# Side-chain swaps in a nanobody designed against a pectinesterase inhibitor domain

Target, a pectinesterase inhibitor domain-containing protein from rosids: MATTVLKNATDNLNYIEGLIKQTPDPQQERALADCAELYIPVVKYVLPQAIEALSRGHYGFAKYNIADVGKQADNCEKGFSGSSAKSPLTDRNKLVRNLSDIVVAIINVLVKG

Starting nanobody, numbered sequentially along the chain: QVQLVESGGGLVQAGGSLRLSCAASGSIDIRIIGGWYRQAPGKQRELVATIYSSGNTDYADSVKGRFTISRDNAKNTVYLQMNSLKPEDTAVYYCRHLLYLGGTLDLYWGQGTQVTVSS

This is the structural model for those sequences.
């Protein structure tokens, strides 16, 4: 499941890159660029570290980092609130958030078991 | 491998001016966002100025009206013109770019350049 979060976060970053290249709207470009800045550390450091921590049984550290991923997806979405147009990332951000919440719930079960 | 190289830092009297430059030392496909951050001793690093690929700019309130970010796309260089400098502007200044390189979007940081404003 944690690798599924990483795959979806990576897909979102690639999608954001494509939109940045296509958009003529400066406000959309700014919001998309801010999202890229949030997703890059998630893909490169936060999720790989959390996945490694899971493999070593460091469930508290993994849980904290994976919860942070969901928070960053929410922060990306919030960045479009100043735009006149609807966020192009709403469903994709929601999926990353939901997958992150599922992984956190699974870790909570593992810790209790 | 791309490296960002800052230059133009140094010691200057209050009220003076400096121009920082941030050049990419390697080949890049495209520059999307250029930016400058600073970190004063004992403080958290803060965003100073950003220039977007559209040409739009954004500034921290503390530098607005005094600092100007600009770029030269032909030279792959981003500039920070700093006027009316104050002792409070003393910090290490870092450039950060969001770059499209080898088909991948990534963040790059410079090593930093010291700016010291004497009273």
């Amino acid at each position: 499941m944690a690798t599924t979060v990483l795959k979806n976060a990576t897909d979102n970053l690639n999608y954001i890159e494509g939109l940045i290249k296509q958009t003529p709207d400066p406000q959309q470009e700014r919001a998309l660029a801010d999202c890229a800045e949030l997703y890059i550390p998630v893909v490169k450091y936060v999720l790989p570290q959390a996945i490694e921590a899971l493999s070593r049984g460091h469930y508290g550290f993994a849980k904290y980092n994976i919860a942070d991923v969901g928070k960053q997806a929410d922060n990306c979405e919030k960045g479009f609130s100043g735009s006149s147009a609807k966020s192009p990332l709403t469903d994709r951000n929601k999926l990353v958030r939901n997958l992150s919440d599922i992984v956190v719930a699974i870790i909570n079960v593992l810790v209790k078991g | 491998q791309v490296q960002l190289v800052e230059s133009g830092g140094g010691l200057v009297q209050a009220g003076g001016s400096l121009r920082l430059s941030c050049a990419a030392s390697g080949s890049i496909d495209i520059r999307i966002i250029g930016g400058w951050y600073r970190q004063a001793p004992g403080k958290q690093r803060e965003l100073v100025a950003t220039i977007y690929s559209s040409g739009n700019t954004d500034y921290a309130d503390s530098v607005k009206g005094r600092f100007t970010i600009s770029r030269d796309n032909a030279k792959n260089t981003v500039y920070l013109q700093m006027n009316s400098l104050k002792p409070e502007d003393t910090a290490v200044y870092y450039c950060r770019h969001l770059l499209y390189l080898g088909g991948t979007l990534d963040l790059y940081w410079g090593q930093g350049t010291q700016v010291t404003v004497s009273s």

All structures and binding effects described here were computed, and none should be taken as an experimental result.

## CDR2 position 52

Predicted binding was reduced by Tyr52→Phe. In the starting design, Tyr52 lay against target Arg30 and Ala33, whereas the mutant could not be placed reliably on the target. Only a hydroxyl was removed, which suggested that a polar group suited this site, although the starting model showed no hydrogen bond from it.

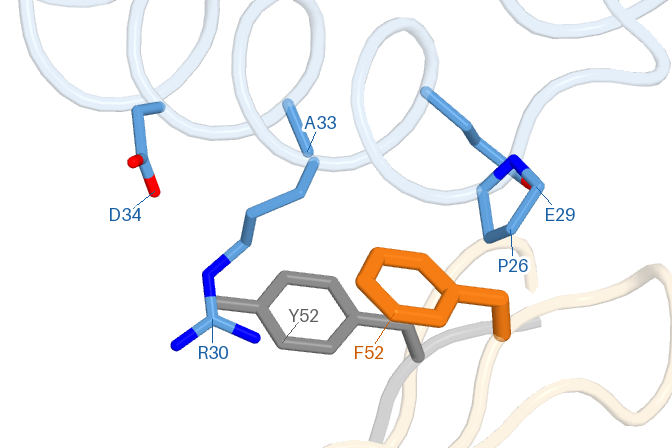
Tyr52→Phe near target Glu29, Arg30, Ala33 and Asp34, with the old side chain in gray, the new one in orange and target residues in blue. Each close-up shows one of several predicted models, with close polar atoms joined by dashes; the text goes by what most predictions agree on, which may be fewer bonds.

## CDR3 and the edge of CDR2

The Tyr100→Phe mutant was expected to be a stronger binder and became the current lead. Tyr100 had rested on target Glu17 and Lys21 and hydrogen-bonded to the lysine. Phe100 gave up that bond but still touched both residues and also reached target Ile20. The added nonpolar contact apparently outweighed both this loss and that of a backbone hydrogen bond between binder Ser53 and target Glu29.

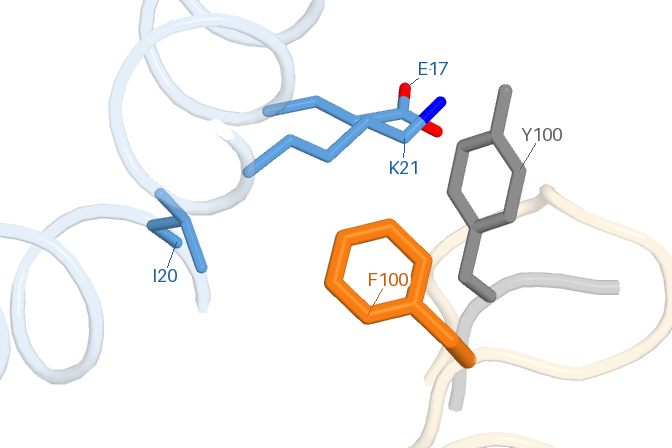
Tyr100→Phe beside target Glu17, Ile20 and Lys21.

Phe100→Asp + Asp106→Gln sharply reduced predicted binding, and no dependable complex emerged. The first swap replaced the ring covering target Ile20 with a carboxylate that Glu17 could repel. The second removed the charge behind a salt bridge to target Lys44. Either could have been responsible.

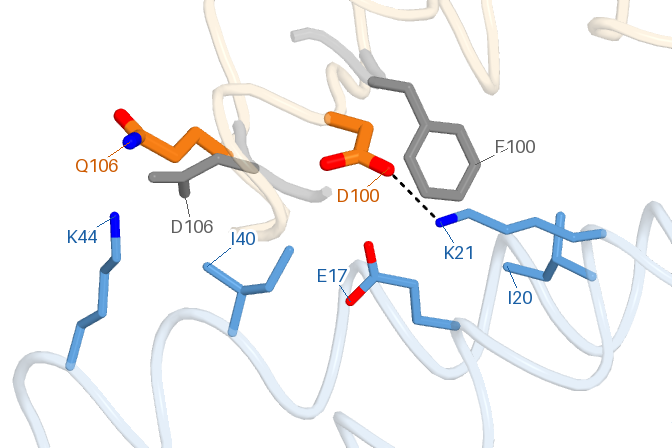
Phe100→Asp + Asp106→Gln with target Glu17, Ile20, Lys21, Ile40 and Lys44.

With Gly103→Tyr + Leu107→Phe, the nanobody was expected to be a much weaker binder. In the current lead, the Gly103 backbone hydrogen-bonded to target Lys21, and Leu107 fitted against target Glu37, Ile40 and Pro41. The mutant's position was uncertain, but two new rings may have crowded the interface or distorted the loop.

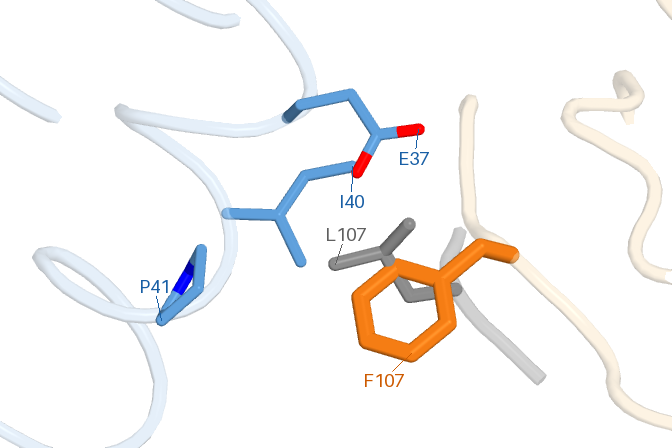
Leu107→Phe next to target Glu37, Ile40 and Pro41.

Leu105→Pro also caused a large fall in predicted binding. Leu105 had touched target Glu17 and formed a backbone hydrogen bond with it, while the mutant yielded no trustworthy arrangement. Proline lacks an amide hydrogen and restricts the backbone, so it probably disturbed this bond as well as removing the leucine side chain.

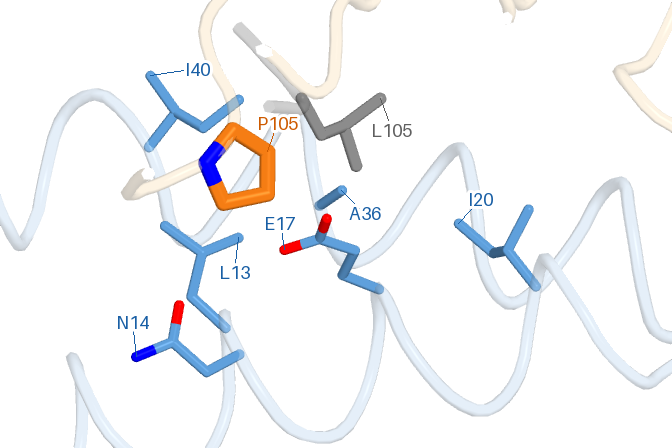
Leu105→Pro among target Leu13, Asn14, Glu17, Ile20, Ala36 and Ile40.

The Ser53→Leu + Gly103→His mutant was expected to be a weaker binder, and its placement was unresolved. Leucine could not reproduce the hydrogen bond from the Ser53 side chain to target Glu29. Histidine added bulk where the glycine backbone had met target Lys21. The two effects were not separated.

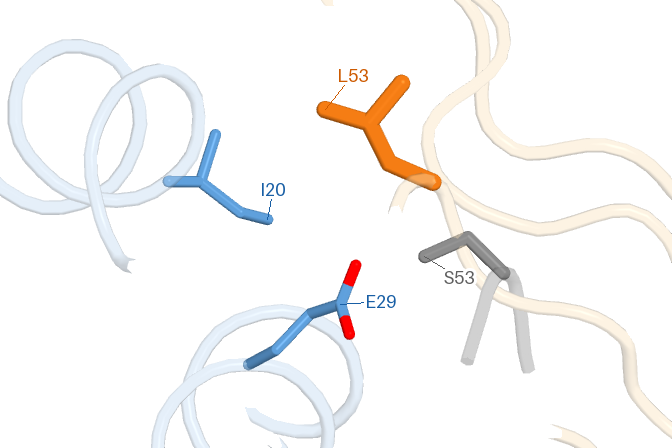
Ser53→Leu near target Ile20 and Glu29.

For Phe100→Leu + Leu107→Val, predicted binding was reduced. Both swaps kept nonpolar character but shrank the side chain, one over target Glu17, Ile20 and Lys21, the other over target Glu37, Ile40 and Pro41. No reliable model of the contacts was obtained, but the result suggested that size or shape mattered at one or both sites.

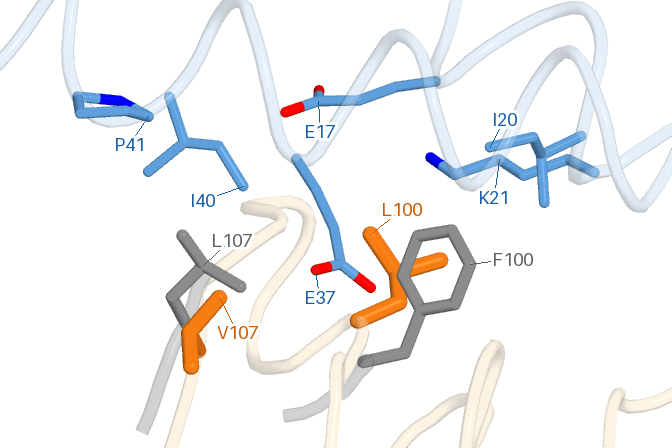
Phe100→Leu + Leu107→Val with target Glu17, Ile20, Lys21, Glu37, Ile40 and Pro41.

## The charged surface from target Glu29 to Glu37

Ile33→Arg + Tyr52→Asp greatly improved predicted binding, and both swaps were carried forward. Ile33 had simply rested against target Ala33 and Glu37. Arg33 kept those contacts, formed salt bridges with target Asp34 and Glu37, and hydrogen-bonded to the backbone of target Arg30.

Tyr52, which in the preceding lead had touched target Arg30 and Ala33 and hydrogen-bonded to Asp34, gave way to an aspartate that only grazed target Glu29. Binder Ser54 also lost contact with target Pro26. Arginine's match to the acidic patch was the likeliest source of the gain, but the smaller residue at 52 may have made room for it, and neither swap was tested alone.

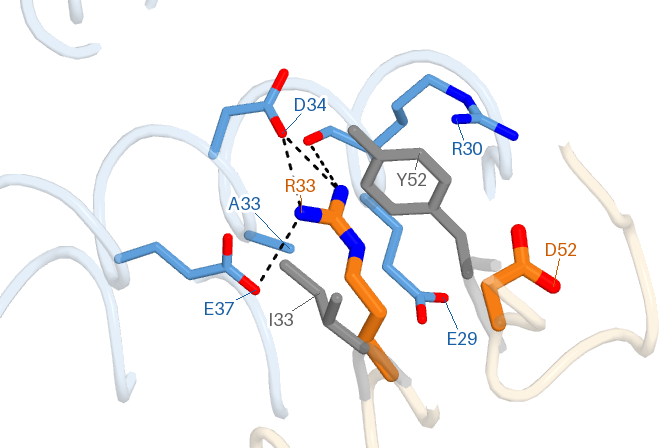
Ile33→Arg + Tyr52→Asp facing target Glu29, Arg30, Ala33, Asp34 and Glu37.

Arg33→Glu + Asp58→Ala was expected to give a far weaker binder, for which no credible binding mode was found. Glutamate put a negative charge where arginine had bridged target Asp34 and Glu37, and alanine eliminated the salt bridge from Asp58 to target Arg30. Both swaps plausibly eroded the charge complementarity.

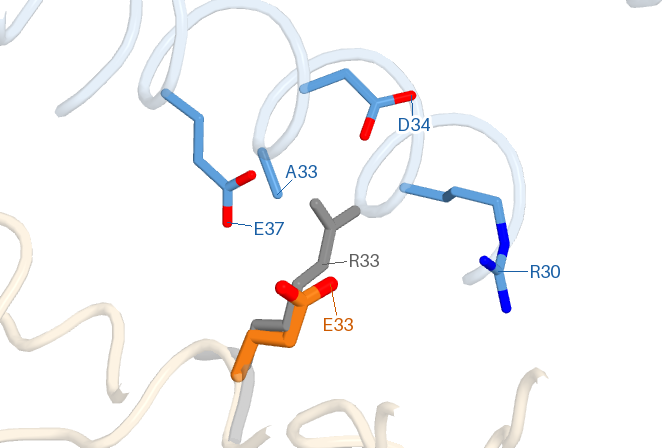
Arg33→Glu, laid onto the earlier design's pose, with target Arg30, Ala33, Asp34 and Glu37.

Predicted binding dropped steeply with Ile32→Arg + Arg96→Pro, and the nanobody shifted on the target. Ile32 had touched target Ile20, whereas Arg32 paired with target Glu29 and lay against Arg30 and Ala33. Pro96 had no lasting contact in place of the salt bridge to target Glu37.

In the shifted complex, binder Arg33 lost its salt bridge to target Asp34 and its contacts with Arg30 and Ala33. New backbone hydrogen bonds from binder Arg33 and Ser53 to target Asp34, and a contact between binder Gln44 and target Phe61, evidently did not compensate.

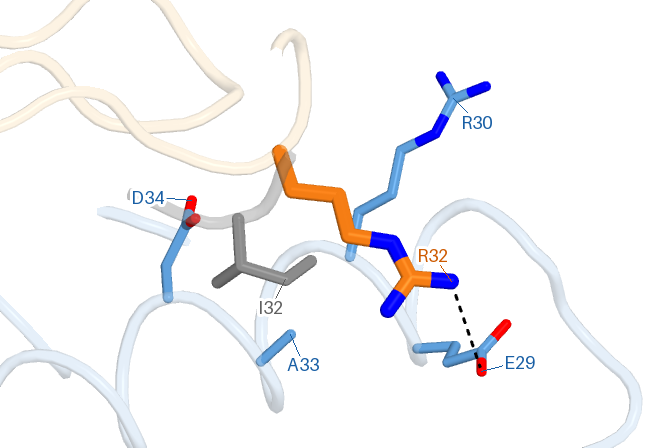
Ile32→Arg with target Glu29, Arg30, Ala33 and Asp34, the old binder laid onto the new pose.

The Ile32→Arg + Gly103→Ser mutant was likewise expected to be a much weaker binder. Here Arg32 kept the contact with target Ile20 and added a salt bridge to Glu29, while position 103 only brushed target Glu17 and Lys21 before and after the swap. These contacts did not explain the decline. Arg32 was common to this mutant and the previous one, which cast suspicion on it without isolating its effect.

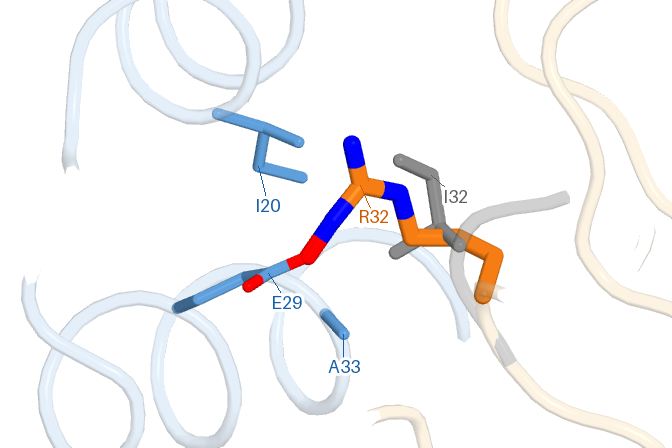
Ile32→Arg beside target Ile20, Glu29 and Ala33.

## The rim of CDR1 and CDR2

Predicted binding was improved by Arg31→Ile + Asn56→Gly, and this mutant became the current lead. Position 31 had no persistent target contact with either side chain. Asn56 had skimmed target Pro26 and Arg30, and Gly56 skimmed only Arg30.

The gains appeared nearby: binder Ile32 reached target Glu29, Asp52 formed a salt bridge with target Arg30, and Ser54 again touched target Pro26. The swaps may therefore have acted indirectly by letting the loops settle closer, although their separate roles were unknown.

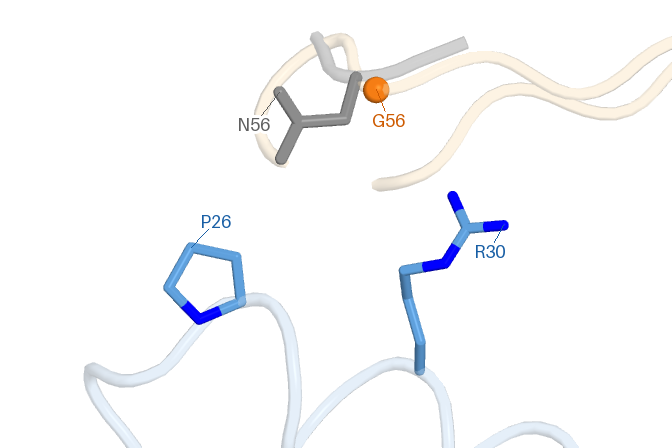
Asn56→Gly near target Pro26 and Arg30.

## CDR3 and its neighboring loops

Leu105→Val reduced predicted binding by a wide margin. Valine kept both the contact and the backbone hydrogen bond with target Glu17, but other interactions disappeared: binder Phe100 with target Glu17, Ile32 with target Glu29, and the Gly103 backbone bond to target Lys21. The shorter, β-branched side chain probably altered how the loop sat, implying that leucine helped to position its neighbors.

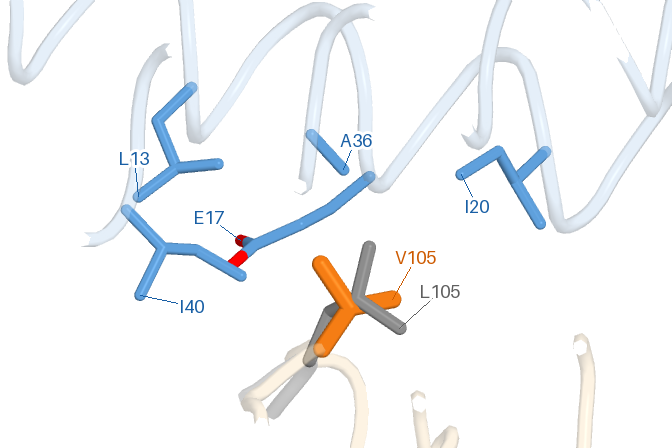
Leu105→Val among target Leu13, Glu17, Ile20, Ala36 and Ile40.

Arg96→Leu left predicted binding essentially unchanged and was not retained. The salt bridge to target Glu37 vanished, with no stable contact from leucine to replace it. Binder Asp52 also lost its bridge to target Arg30, and Ser54 its contact with target Pro26. The Arg96 bridge thus appeared dispensable, perhaps because binder Arg33 already paired with Glu37.

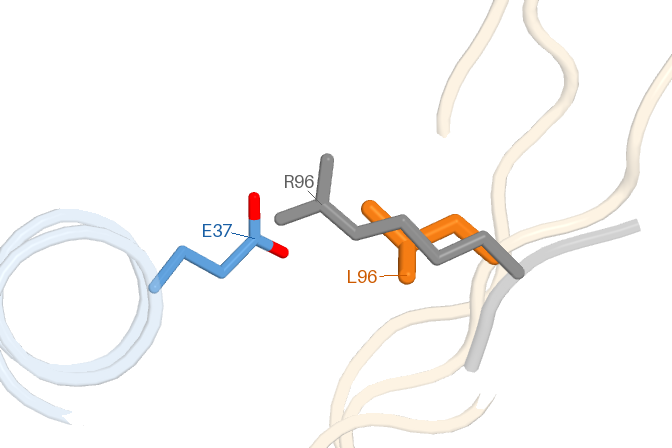
Arg96→Leu opposite target Glu37.

A much weaker binder was expected from Ser53→Asn + Leu98→Val, which could not be positioned with any certainty. Ser53 had hydrogen-bonded to target Glu29, and Leu98 had covered target Ala33 and Ala36. Asparagine may have been too large for the serine's bonding geometry, or valine too short to reach the two small alanines.

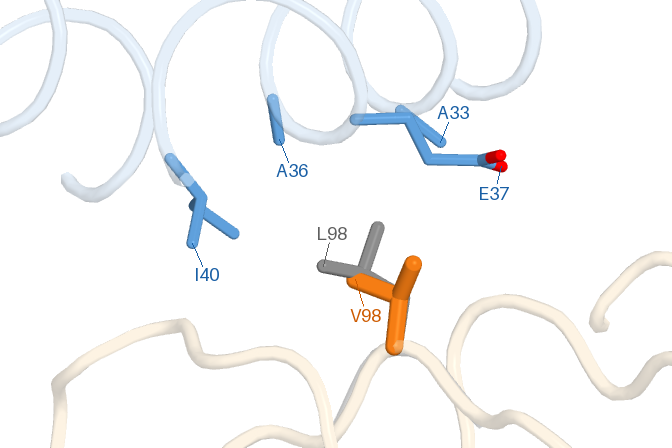
Leu98→Val with target Ala33, Ala36, Glu37 and Ile40.

Arg33→Asn + Leu107→His strongly reduced predicted binding and left the complex poorly defined. Asparagine lacked the length and charge with which arginine had engaged target Asp34 and Glu37. Histidine brought a polar ring to the leucine's site against target Ile40 and Pro41. Either mismatch could have accounted for the result.

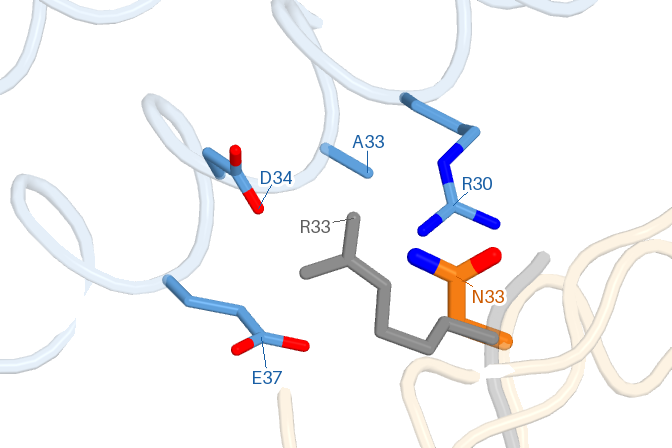
Arg33→Asn, laid onto the earlier design's pose, with target Arg30, Ala33, Asp34 and Glu37.

Thr104→Asp + Leu105→Gln was expected to produce a far weaker binder. Thr104 had only slight contact with target Glu17, whereas Asp104 formed a salt bridge with target Lys44. Gln105 touched target Leu13, Glu17 and Ile40 but lacked the backbone bond to Glu17.

Elsewhere, binder Gly103 lost its bond to target Lys21, Ile32 and Ser54 lost their contacts with target Glu29 and Pro26, and binder Arg33 came close to the like-charged target Arg30. A polar amide among nonpolar residues and a less favorable seating of the loops may have outweighed the new salt bridge.

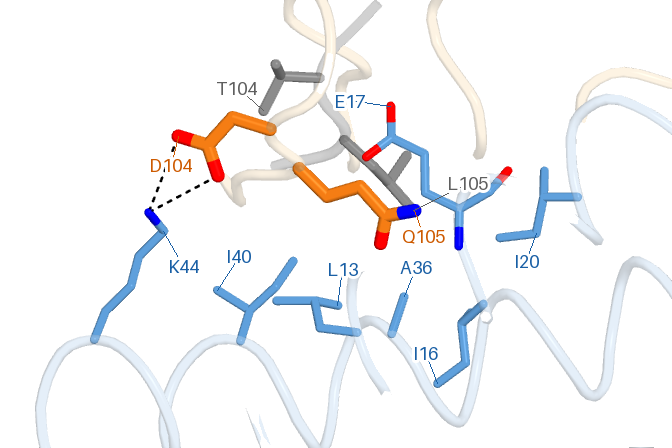
Thr104→Asp + Leu105→Gln with target Leu13, Ile16, Glu17, Ile20, Ala36, Ile40 and Lys44.

## The complete interface

The best design carried Arg31→Ile + Ile33→Arg + Tyr52→Asp + Asn56→Gly + Tyr100→Phe. It was expected to be a much stronger binder than the starting nanobody, and its interface was modelled with confidence.

Final sequence: QVQLVESGGGLVQAGGSLRLSCAASGSIDIIIRGGWYRQAPGKQRELVATIDSSGGTDYADSVKGRFTISRDNAKNTVYLQMNSLKPEDTAVYYCRHLLFLGGTLDLYWGQGTQVTVSS

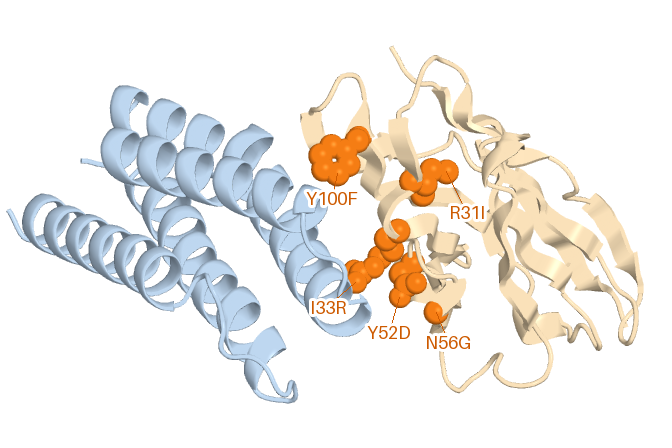
The whole final complex, with the target in pale blue, the binder in pale orange and the side chains that differ from the start as orange spheres.

The predictions favored matched charges across this helical surface. Binder Arg33 supplied a long, positive side chain for target Asp34 and Glu37, while binder Asp52 and Asp106 supplied negative partners for target Arg30 and Lys44. A small hydroxyl at binder position 53 served target Glu29. Arginine at binder position 96 appeared optional.

They also favored nonpolar side chains of the right shape: binder Phe100 and Ile32 at target Ile20, Leu98 over target Ala33 and Ala36, and Leu107 at target Ile40 and Pro41. Leu105 and Gly103 provided backbone hydrogen bonds to target Glu17 and Lys21.

The clearest swaps to avoid were valine or proline at binder position 105 and phenylalanine in place of Tyr52. Paired swaps also argued, less directly, against arginine at 32, loss of the positive charge at 33, any side chain at 103, and smaller or more polar residues at the nonpolar sites. An added salt bridge did not guarantee better predicted binding, and the models favored designs that kept the surrounding contacts in place.